A proline in a surface loop marks this site on the translesion error-prone DNA polymerase V autoproteolytic subunit from Hyphomicrobiales, shown here as what may be a single domain. Beside it lie a leucine-bearing loop and strands carrying valine, histidine and arginine. The binder is a nanobody (VHH), numbered sequentially like the target. All structures and effects on binding come from computational prediction, and none has been confirmed by experiment.

Target: MQVLNVTIGLPTPIPILARSVRAGFPSPADNFIEDEIDLQRLLIANRPATFLVRVAGDSMLLAKLYDGDIAVVDRSLKPRNGDVVVVDVDGERSFKVWRRQGPRVTLHFANPRFPEFQLSPDAVIEVWGVVSGSVNPRRRSE

Starting nanobody: QVQLQESGGGLVQAGGSLRLSCAASGNTDIIWAMGWYRQAPGKEREFVAAITRSGDTDYADSVKGRFTISRDNAKNTVYLQMNSLKPEDTAVYYCASVGLGYWGQGTQVTVSS

Predicted complex (target, then binder):
């Protein structure tokens, strides 16, 4: 698993349109600006604990983590039910959906085509961090 | 402990429709996603459709555009609407928790030509 360094620049507010653009039926076009958003502030709540991790493979499709995406991982968060985590199981690092009931923790692939993820009774589980956001890069300007 | 119970299977003519239901009971809090799988005689069980608690869906290519998975959170029930059925859709359909190993007993769907 590749962990990337985070380089934090100056605050960069970028305008957000006041109205949502529909993905299906057309709506009246308008360009009213409601406010500005700084993507670093939106995606990064605890900068010293935040790392970027590149997503490889298709195990997390239902969690909207696609091959080639960049996951924003916050190591200061404790996992909650339904979180996507970066977890070490017997020294092997991967993304999983994390759930807990009482003392029992379960880890899941977020792709129904994958088999049930099996944990041995004596597996050592260490949550490395919680995914707090992601970026799906698309076509870029030159 | 989680119990999954399918219903709604049966015999239908090609081009017809059926709606399958899967009611989940017991300790359903550990279920993050539910799905439908199917197994025809002499074939391996294959994925059909899945839905997460938040409503995100996934479909096998063979059923896209014909099948729709949905859920009713209040009833802990997942539905599979199957339209434009073909003889090759004939199988036992199983409801399952995605990745947790809980399976229903299966319900037969038979599509006659």
């Amino acid at each position: 698993m590749q962990v990337l360094n985070v380089t934090i620049g100056l605050p960069t507010p970028i305008p957000i349109l006041a109205r949502s653009v529909r993905a299906g039926f057309p709506s009246p076009a308008d360009n009213f600006i409601e406010d500005e958003i700084d993507l670093q502030r939106l995606l990064i709540a605890n900068r010293p604990a935040t790392f970027l991790v590149r997503v490889a493979g298709d195990s997390m499709l239902l969690a909207k983590l696609y091959d080639g995406d960049i996951a924003v991982v916050d190591r200061s968060l404790k996992p909650r039910n339904g979180d996507v985590v970066v977890v070490d199981v017997d020294g092997e690092r991967s993304f999983k959906v994390w759930r807990r009931q009482g003392p029992r923790v379960t880890l899941h692939f977020a792709n129904p085509r994958f088999p049930e993820f099996q944990l041995s009774p004596d597996a050592v589980i260490e949550v490395w961090g919680v995914v707090s956001g992601s970026v799906n890069p698309r076509r870029r300007s030159e | 402990q989680v119990q999954l119970q399918e219903s709604g299977g049966g015999l239908v003519q090609a081009g017809g429709s059926l709606r399958l239901s899967c009611a989940a009971s017991g300790n359903t809090d550990i279920i993050w996603a539910m799905g439908w799988y199917r197994q025809a005689p002499g074939k391996e069980r294959e994925f059909v459709a899945a839905i997460t608690r938040s409503g995100d869906t996934d479909y096998a290519d063979s059923v896209k555009g014909r099948f729709t998975i949905s859920r009713d959170n209040a009833k802990n029930t997942v539905y599979l609407q199957m339209n434009s059925l073909k003889p090759e859709d004939t199988a036992v359909y199983y409801c399952a928790s995605v990745g947790l190993g809980y399976w229903g007993q299966g319900t037969q769907v038979t599509v006659s030509s």

The proline, target Pro112, is surrounded at the start by the binder's Tyr37 and Phe47 (framework), Ala50 (CDR2) and Val98 (CDR3). Each candidate mutates the binder and is compared with the reference, the best design so far, which is initially the starting nanobody.

The first candidate combines Trp32 to Leu in CDR1, Asp58 to Trp in CDR2 and Gly99 to Lys in CDR3. Trp32 lies against target Leu62, Val97 and Ala110, Asp58 touches target Leu62 and pairs with Arg113, and Gly99 grazes the surface near target His108. Predicted binding is sharply reduced. No reliable complex emerges, and the lost ring, lost charge pair and added bulk cannot be weighed separately.

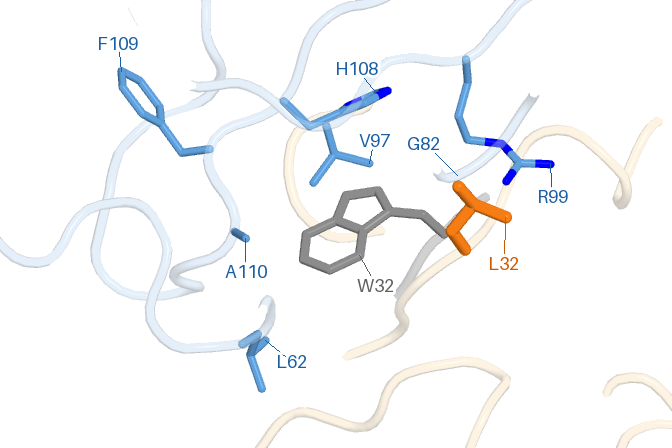
Trp32 to Leu on the earlier pose near target Leu62, Val97 and Ala110, with the old side chain gray, the new one orange and target residues blue. The close-ups each come from a single predicted structure, whose polar contacts are dashed; a bond that most other predictions lack is treated as absent in the text.

Trp32 to Phe, on its own, puts a smaller aromatic ring against target Leu62, Val97 and Ala110. Predicted binding is improved, and this becomes the reference. Phe keeps the same hydrophobic partners, while binder Tyr102 gains a hydrogen bond to target Arg104 and binder Ile30 loses its backbone bond to target Arg99. These changes do not clearly explain the gain.

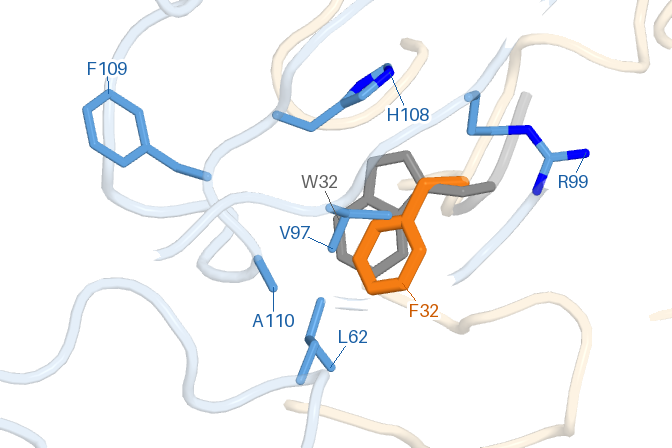
Trp32 to Phe beside target Leu62, Val97 and Ala110.

Gly99 to Pro replaces a CDR3 residue that only brushes target Glu116 and Phe117. The mutation is predicted to impair binding severely. The nanobody cannot be placed with confidence, perhaps because proline restricts a backbone shape that glycine allows.

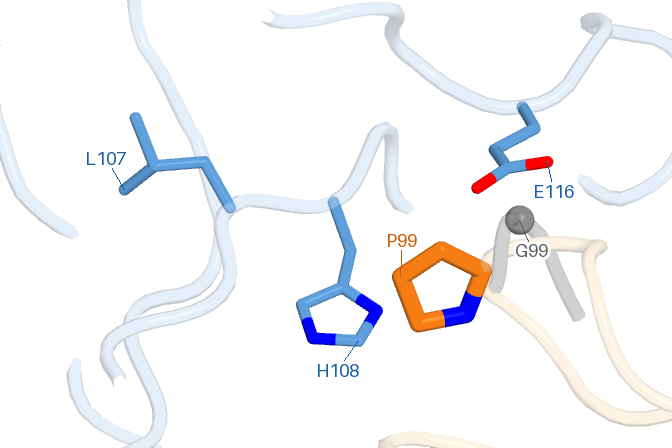
Gly99 to Pro on the earlier pose, near target His108 and Glu116.

Asp58 to Phe comes with two CDR3 mutations, Leu100 to Val and Tyr102 to Asp. Asp58 forms a salt bridge with target Arg113, Leu100 rests on target Thr106 and His108, and Tyr102 hydrogen-bonds to target Arg104. Together they reduce predicted binding. In a shifted pose, Phe58 meets target Leu61, Val100 makes backbone bonds to target Arg99 and His108, and Asp102 pairs with that arginine. The new contacts apparently fail to offset the lost bridge and weakened CDR1 attachment.

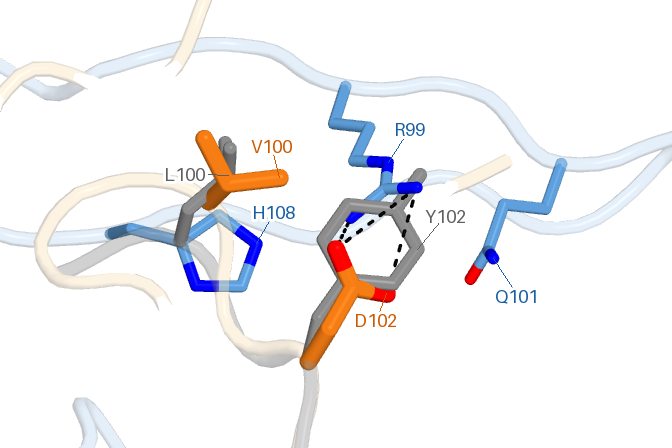
Leu100 to Val and Tyr102 to Asp near target Arg99 and His108, with the old binder on the new pose.

Another candidate spans the three CDRs with Ile31 to Ser, Thr52 to Ala and Val98 to Ile. Ile31 hardly reaches target Arg99, whereas Thr52 sits against target Leu62 and Val98 against target Pro112. Predicted binding falls steeply. The model finds no dependable arrangement; thinner cover on the leucine or crowding at the proline could contribute.

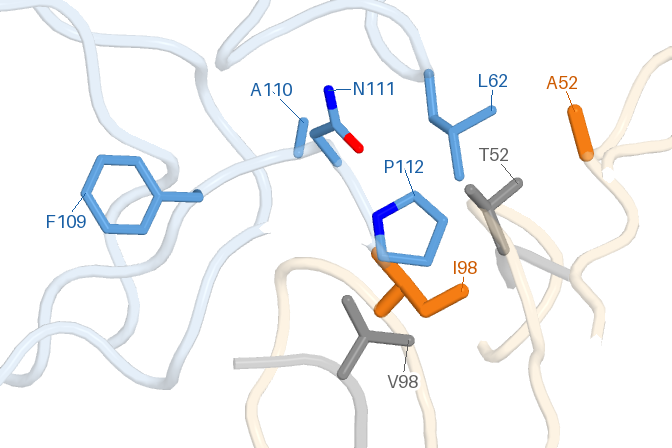
Val98 to Ile and Thr52 to Ala near target Leu62 and Pro112.

Ile30 to Leu and Ala33 to Thr in CDR1 are joined by Gly101 to Leu in CDR3. Ile30 leans on target Gln101, while Ala33 and Gly101 just skim target Leu62 and Glu116, respectively. This combination is predicted to impair binding greatly. With the pose uncertain, no contact accounts for the drop.

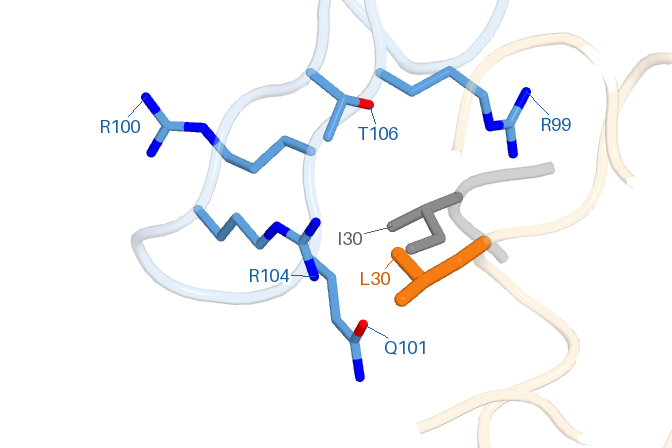
Ile30 to Leu on the earlier pose, near target Arg99 and Gln101.

Asp56 to Ile in CDR2 is tested with Leu100 to Ile and Gly101 to Tyr. Asp56 has a salt bridge to target Lys64, Leu100 contacts target Thr106 and His108, and Gly101 is at the fringe of target Glu116. Predicted binding improves, and all three mutations enter the reference. Ile56 lies along target Leu62 and Lys64, and Ile100 stays on His108. Tyr101 covers target Pro115 and Glu116, hydrogen-bonds to the backbone of Pro112 and Phe114, and binds Glu116 through its own backbone. Filling this nearly unused surface plausibly helps, although the mutations are not separated here.

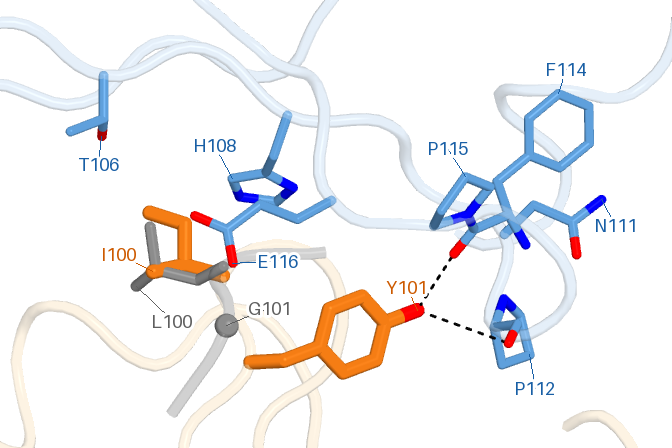
Gly101 to Tyr and Leu100 to Ile beside target His108, Pro112, Phe114, Pro115 and Glu116.

Asp29 to Gln in CDR1 accompanies Ile56 to Gln and Gly99 to Ser. The backbone of Asp29 bonds to target Arg99, Ile56 covers target Leu62 and Lys64, and Gly99 lies lightly near target His108 and Glu116. Predicted binding is much reduced. No trustworthy pose results, so the cause could lie in any of the three loops.

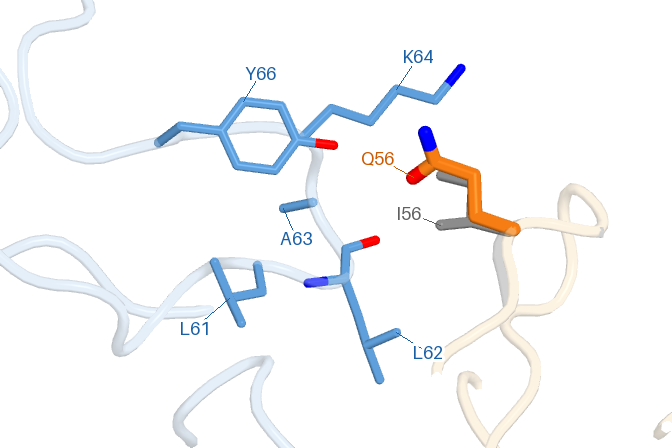
Ile56 to Gln on the earlier pose, near target Leu62 and Lys64.

Asp58 to Gly removes the side chain that pairs with target Arg113. By itself, it is predicted to impair binding drastically. The complex no longer settles into a convincing arrangement. The salt bridge probably helps anchor CDR2, though glycine may also loosen the binder's backbone.

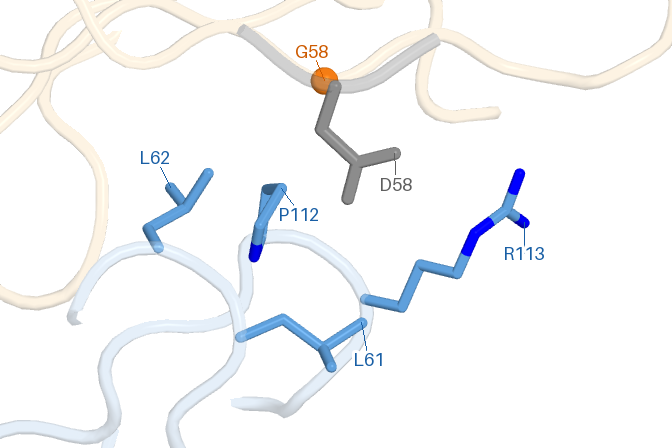
Asp58 to Gly near target Leu62, Pro112 and Arg113.

Asp29 to His changes a residue whose backbone hydrogen-bonds to target Arg99. The loss in predicted binding is large. His29 has no consistent partner, binder Ile30 leaves target Gln101, and binder Phe32 leaves target His108. Although the original bond uses the backbone, the aspartate side chain may help position CDR1, through its shape or its attraction to the arginine.

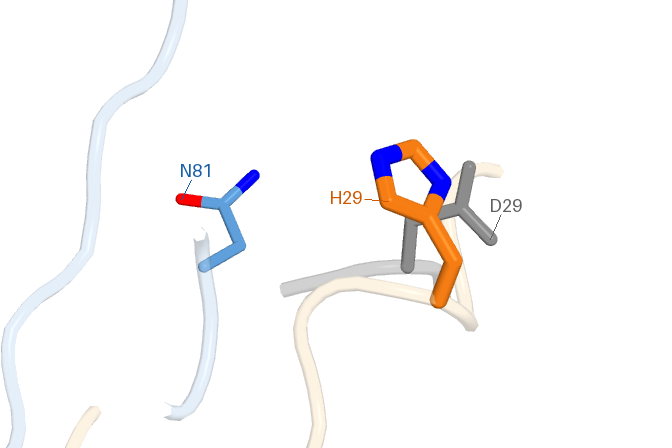
Asp29 to His with target Asn81.

Tyr59 to Phe takes the hydroxyl from a CDR2 residue that binds target Arg113 through its backbone. Predicted binding is essentially unchanged, and the reference keeps Tyr59. Phe makes the same backbone bond, suggesting that the hydroxyl adds little.

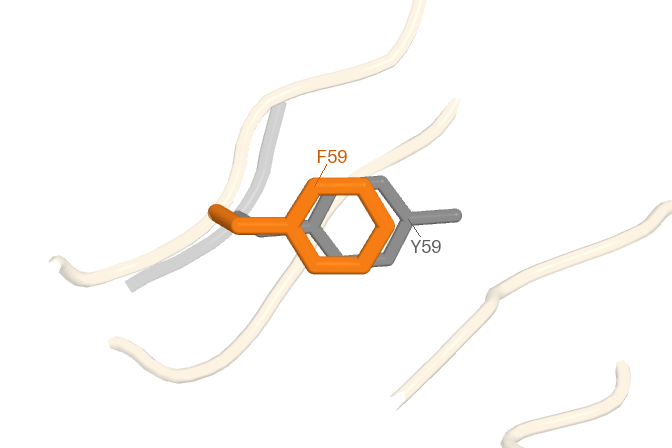
Tyr59 to Phe, with no target residue near enough to draw.

Phe32 to Tyr adds a hydroxyl to the ring lying among target Leu62, Val97, His108 and Ala110. This reduces predicted binding. Tyr32 hydrogen-bonds to the Leu62 backbone but keeps only Val97 as a packing partner, and binder Ile30 loses target Arg99 and Gln101. Satisfying the hydroxyl may pull the ring out of its largely nonpolar seat.

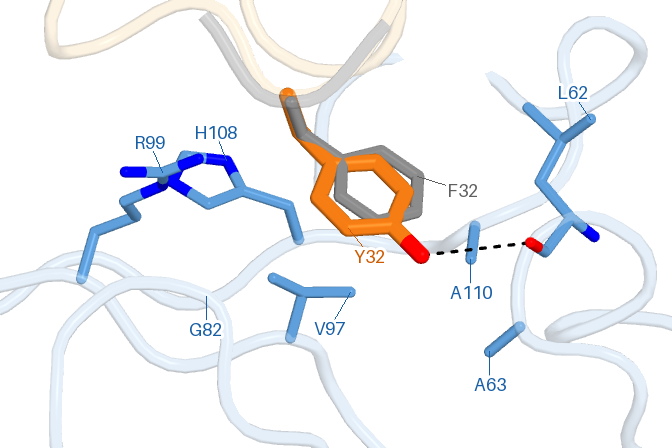
Phe32 to Tyr among target Leu62, Val97, His108 and Ala110.

Tyr101 to Ser shortens the residue that covers target Pro115 and Glu116 and bonds to the backbone of Pro112 and Phe114. The mutation is predicted to impair binding. Ser101 still hydrogen-bonds to Glu116, but the packing and the more distant bonds disappear, and CDR1 loses some contact too. Tyrosine's ring and reach therefore seem to matter.

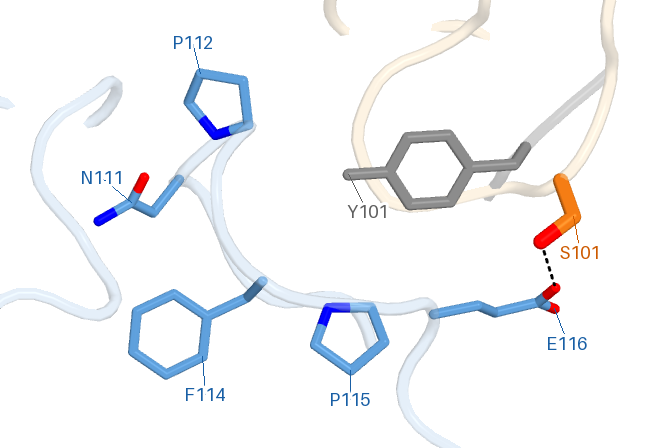
Tyr101 to Ser beside target Pro112, Phe114, Pro115 and Glu116.

Ile56 to Asp, Val98 to Ile and Ile100 to Phe form the next candidate. The old side chains rest on target Leu62 and Lys64, on Pro112, and on His108, respectively. Predicted binding drops heavily. Asp56 regains the salt bridge to target Lys64, Ile98 stays on Pro112, and Phe100 spreads over Val97, Arg99 and His108. Meanwhile binder Asp29, Ile30 and Phe32 all lose contacts, so the bulkier CDR3 may be displacing CDR1.

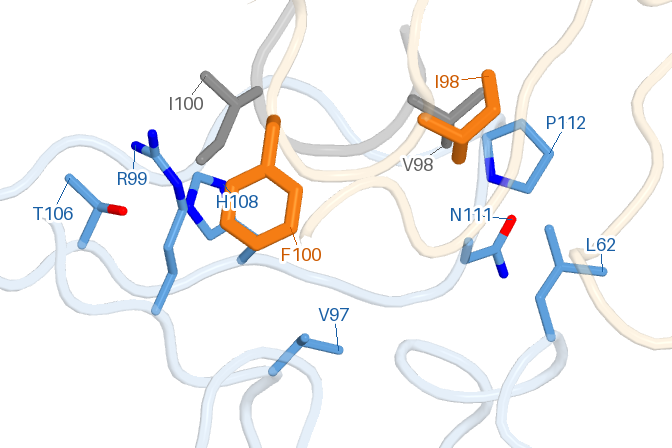
Ile100 to Phe and Val98 to Ile near target Val97, Arg99, His108 and Pro112.

Asp29 to Ile is combined with Ala50 to Gly and Ile56 to Phe. Asp29 supplies the backbone bond to target Arg99, Ala50 touches target Pro112, and Ile56 contacts target Leu62 and Lys64. Predicted binding is strongly reduced. There is no credible pose to inspect. Losing Asp29 may be enough, given the histidine result, but the other mutations could contribute.

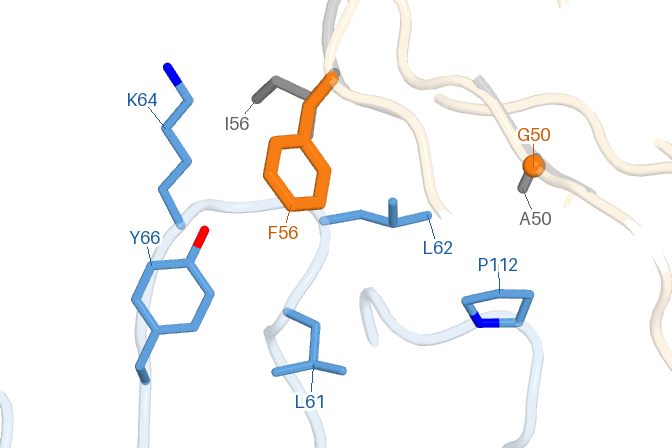
Ile56 to Phe and Ala50 to Gly on the earlier pose, near target Leu62, Lys64 and Pro112.

Phe32 to Trp arrives with Ile56 to Asn and Thr57 to Ile in CDR2. Phe32 contacts target Leu62, Val97, His108 and Ala110, Ile56 lies on target Leu62 and Lys64, and Thr57 scarcely meets Leu62. The set is predicted to improve binding and becomes the reference. Trp32 keeps the ring's partners and adds target Ala63, Asn56 retains the packing while hydrogen-bonding to the Leu62 backbone, and Ile57 remains peripheral. Since Phe outperformed Trp earlier, either the preferred ring depends on its surroundings or the CDR2 mutations supply the gain.

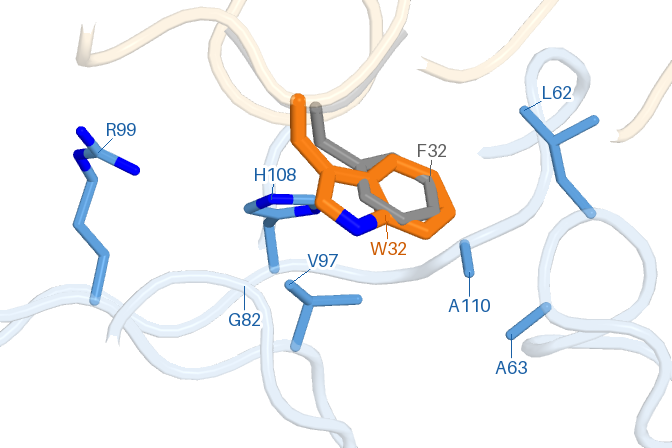
Phe32 to Trp among target Leu62, Ala63, Val97, His108 and Ala110.

Asp29 to Thr, Trp32 to Tyr and Gly99 to Pro are made together. Asp29 bonds to target Arg99, Trp32 fills the patch between target Leu62 and His108, and Gly99 brushes His108 and Glu116. Predicted binding is reduced. The pose moves: Thr29 has no stable contact, Tyr32 gives up target Val97 and His108 to Pro99, and binder Asn56 loses target Leu62. New packing by binder Ile30 and Val98 appears insufficient to compensate.

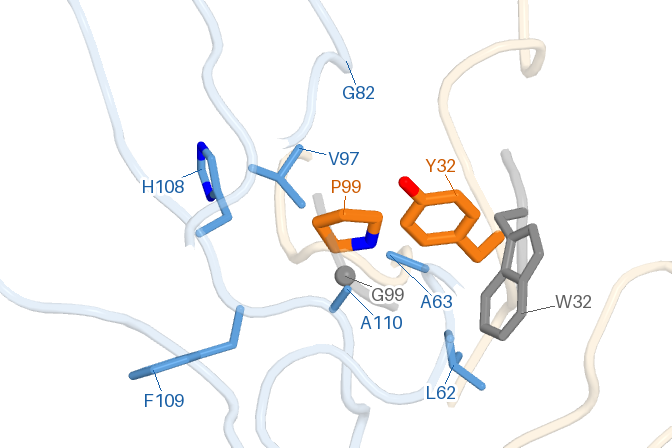
Trp32 to Tyr and Gly99 to Pro near target Leu62, Val97 and His108, with the old binder on the new pose.

Thr52 to His is paired with Val98 to Leu and Ile100 to Val. Thr52 touches target Leu62, Val98 abuts target Pro112, and Ile100 lies over target His108 and Glu116. Predicted binding is far weaker. The nanobody has no well-defined placement, possibly because the larger side chains at 52 and 98 crowd close contacts.

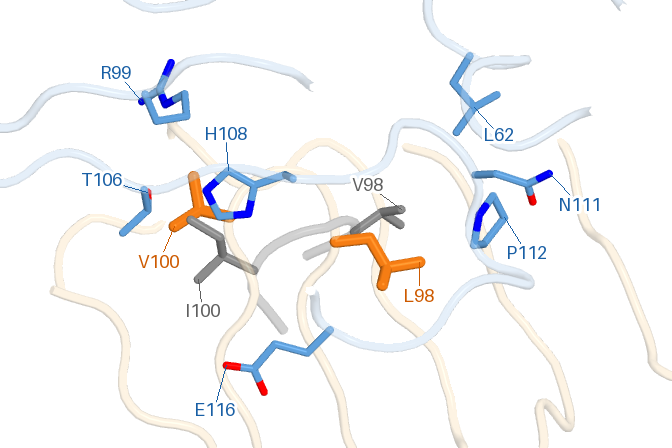
Ile100 to Val and Val98 to Leu near target His108, Pro112 and Glu116.

The best design overall carries Asp56 to Asn, Thr57 to Ile, Leu100 to Ile and Gly101 to Tyr, with position 32 back at its original Trp. Its predicted binding is greatly improved over the start, and its interface is modelled with confidence.

Final nanobody: QVQLQESGGGLVQAGGSLRLSCAASGNTDIIWAMGWYRQAPGKEREFVAAITRSGNIDYADSVKGRFTISRDNAKNTVYLQMNSLKPEDTAVYYCASVGIYYWGQGTQVTVSS

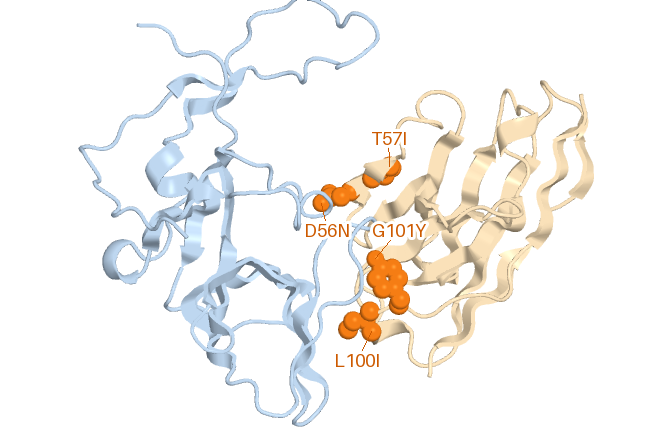
The final complex, with the target pale blue, the binder pale orange and side chains that differ from the start as orange spheres.

Against this target, the predictions favor a binder that encloses target Pro112 with Tyr37, Phe47, Ala50 and Val98, and sets Trp or Phe at position 32 on the hydrophobic patch around target Leu62 and Val97. They favor Asp58 opposite target Arg113, Asp29 near target Arg99, and Tyr101, whose ring and hydroxyl suit the loop from target Pro112 to Glu116. The best design also has an aliphatic residue at 100 on target His108, and Asn56, which offers both packing and a hydrogen bond at target Leu62. Position 59 accepts Tyr or Phe.

The predictions argue against replacing Asp29 or Asp58, putting Tyr at 32, shrinking Tyr101 to Ser, or exchanging Gly99 for Pro. Changing Thr52, enlarging Val98 and placing Phe at 100 also look unfavorable, though that evidence comes only from combined mutations. A new hydrogen bond or salt bridge is not predicted to pay off when it comes at the expense of CDR1's hold on the target.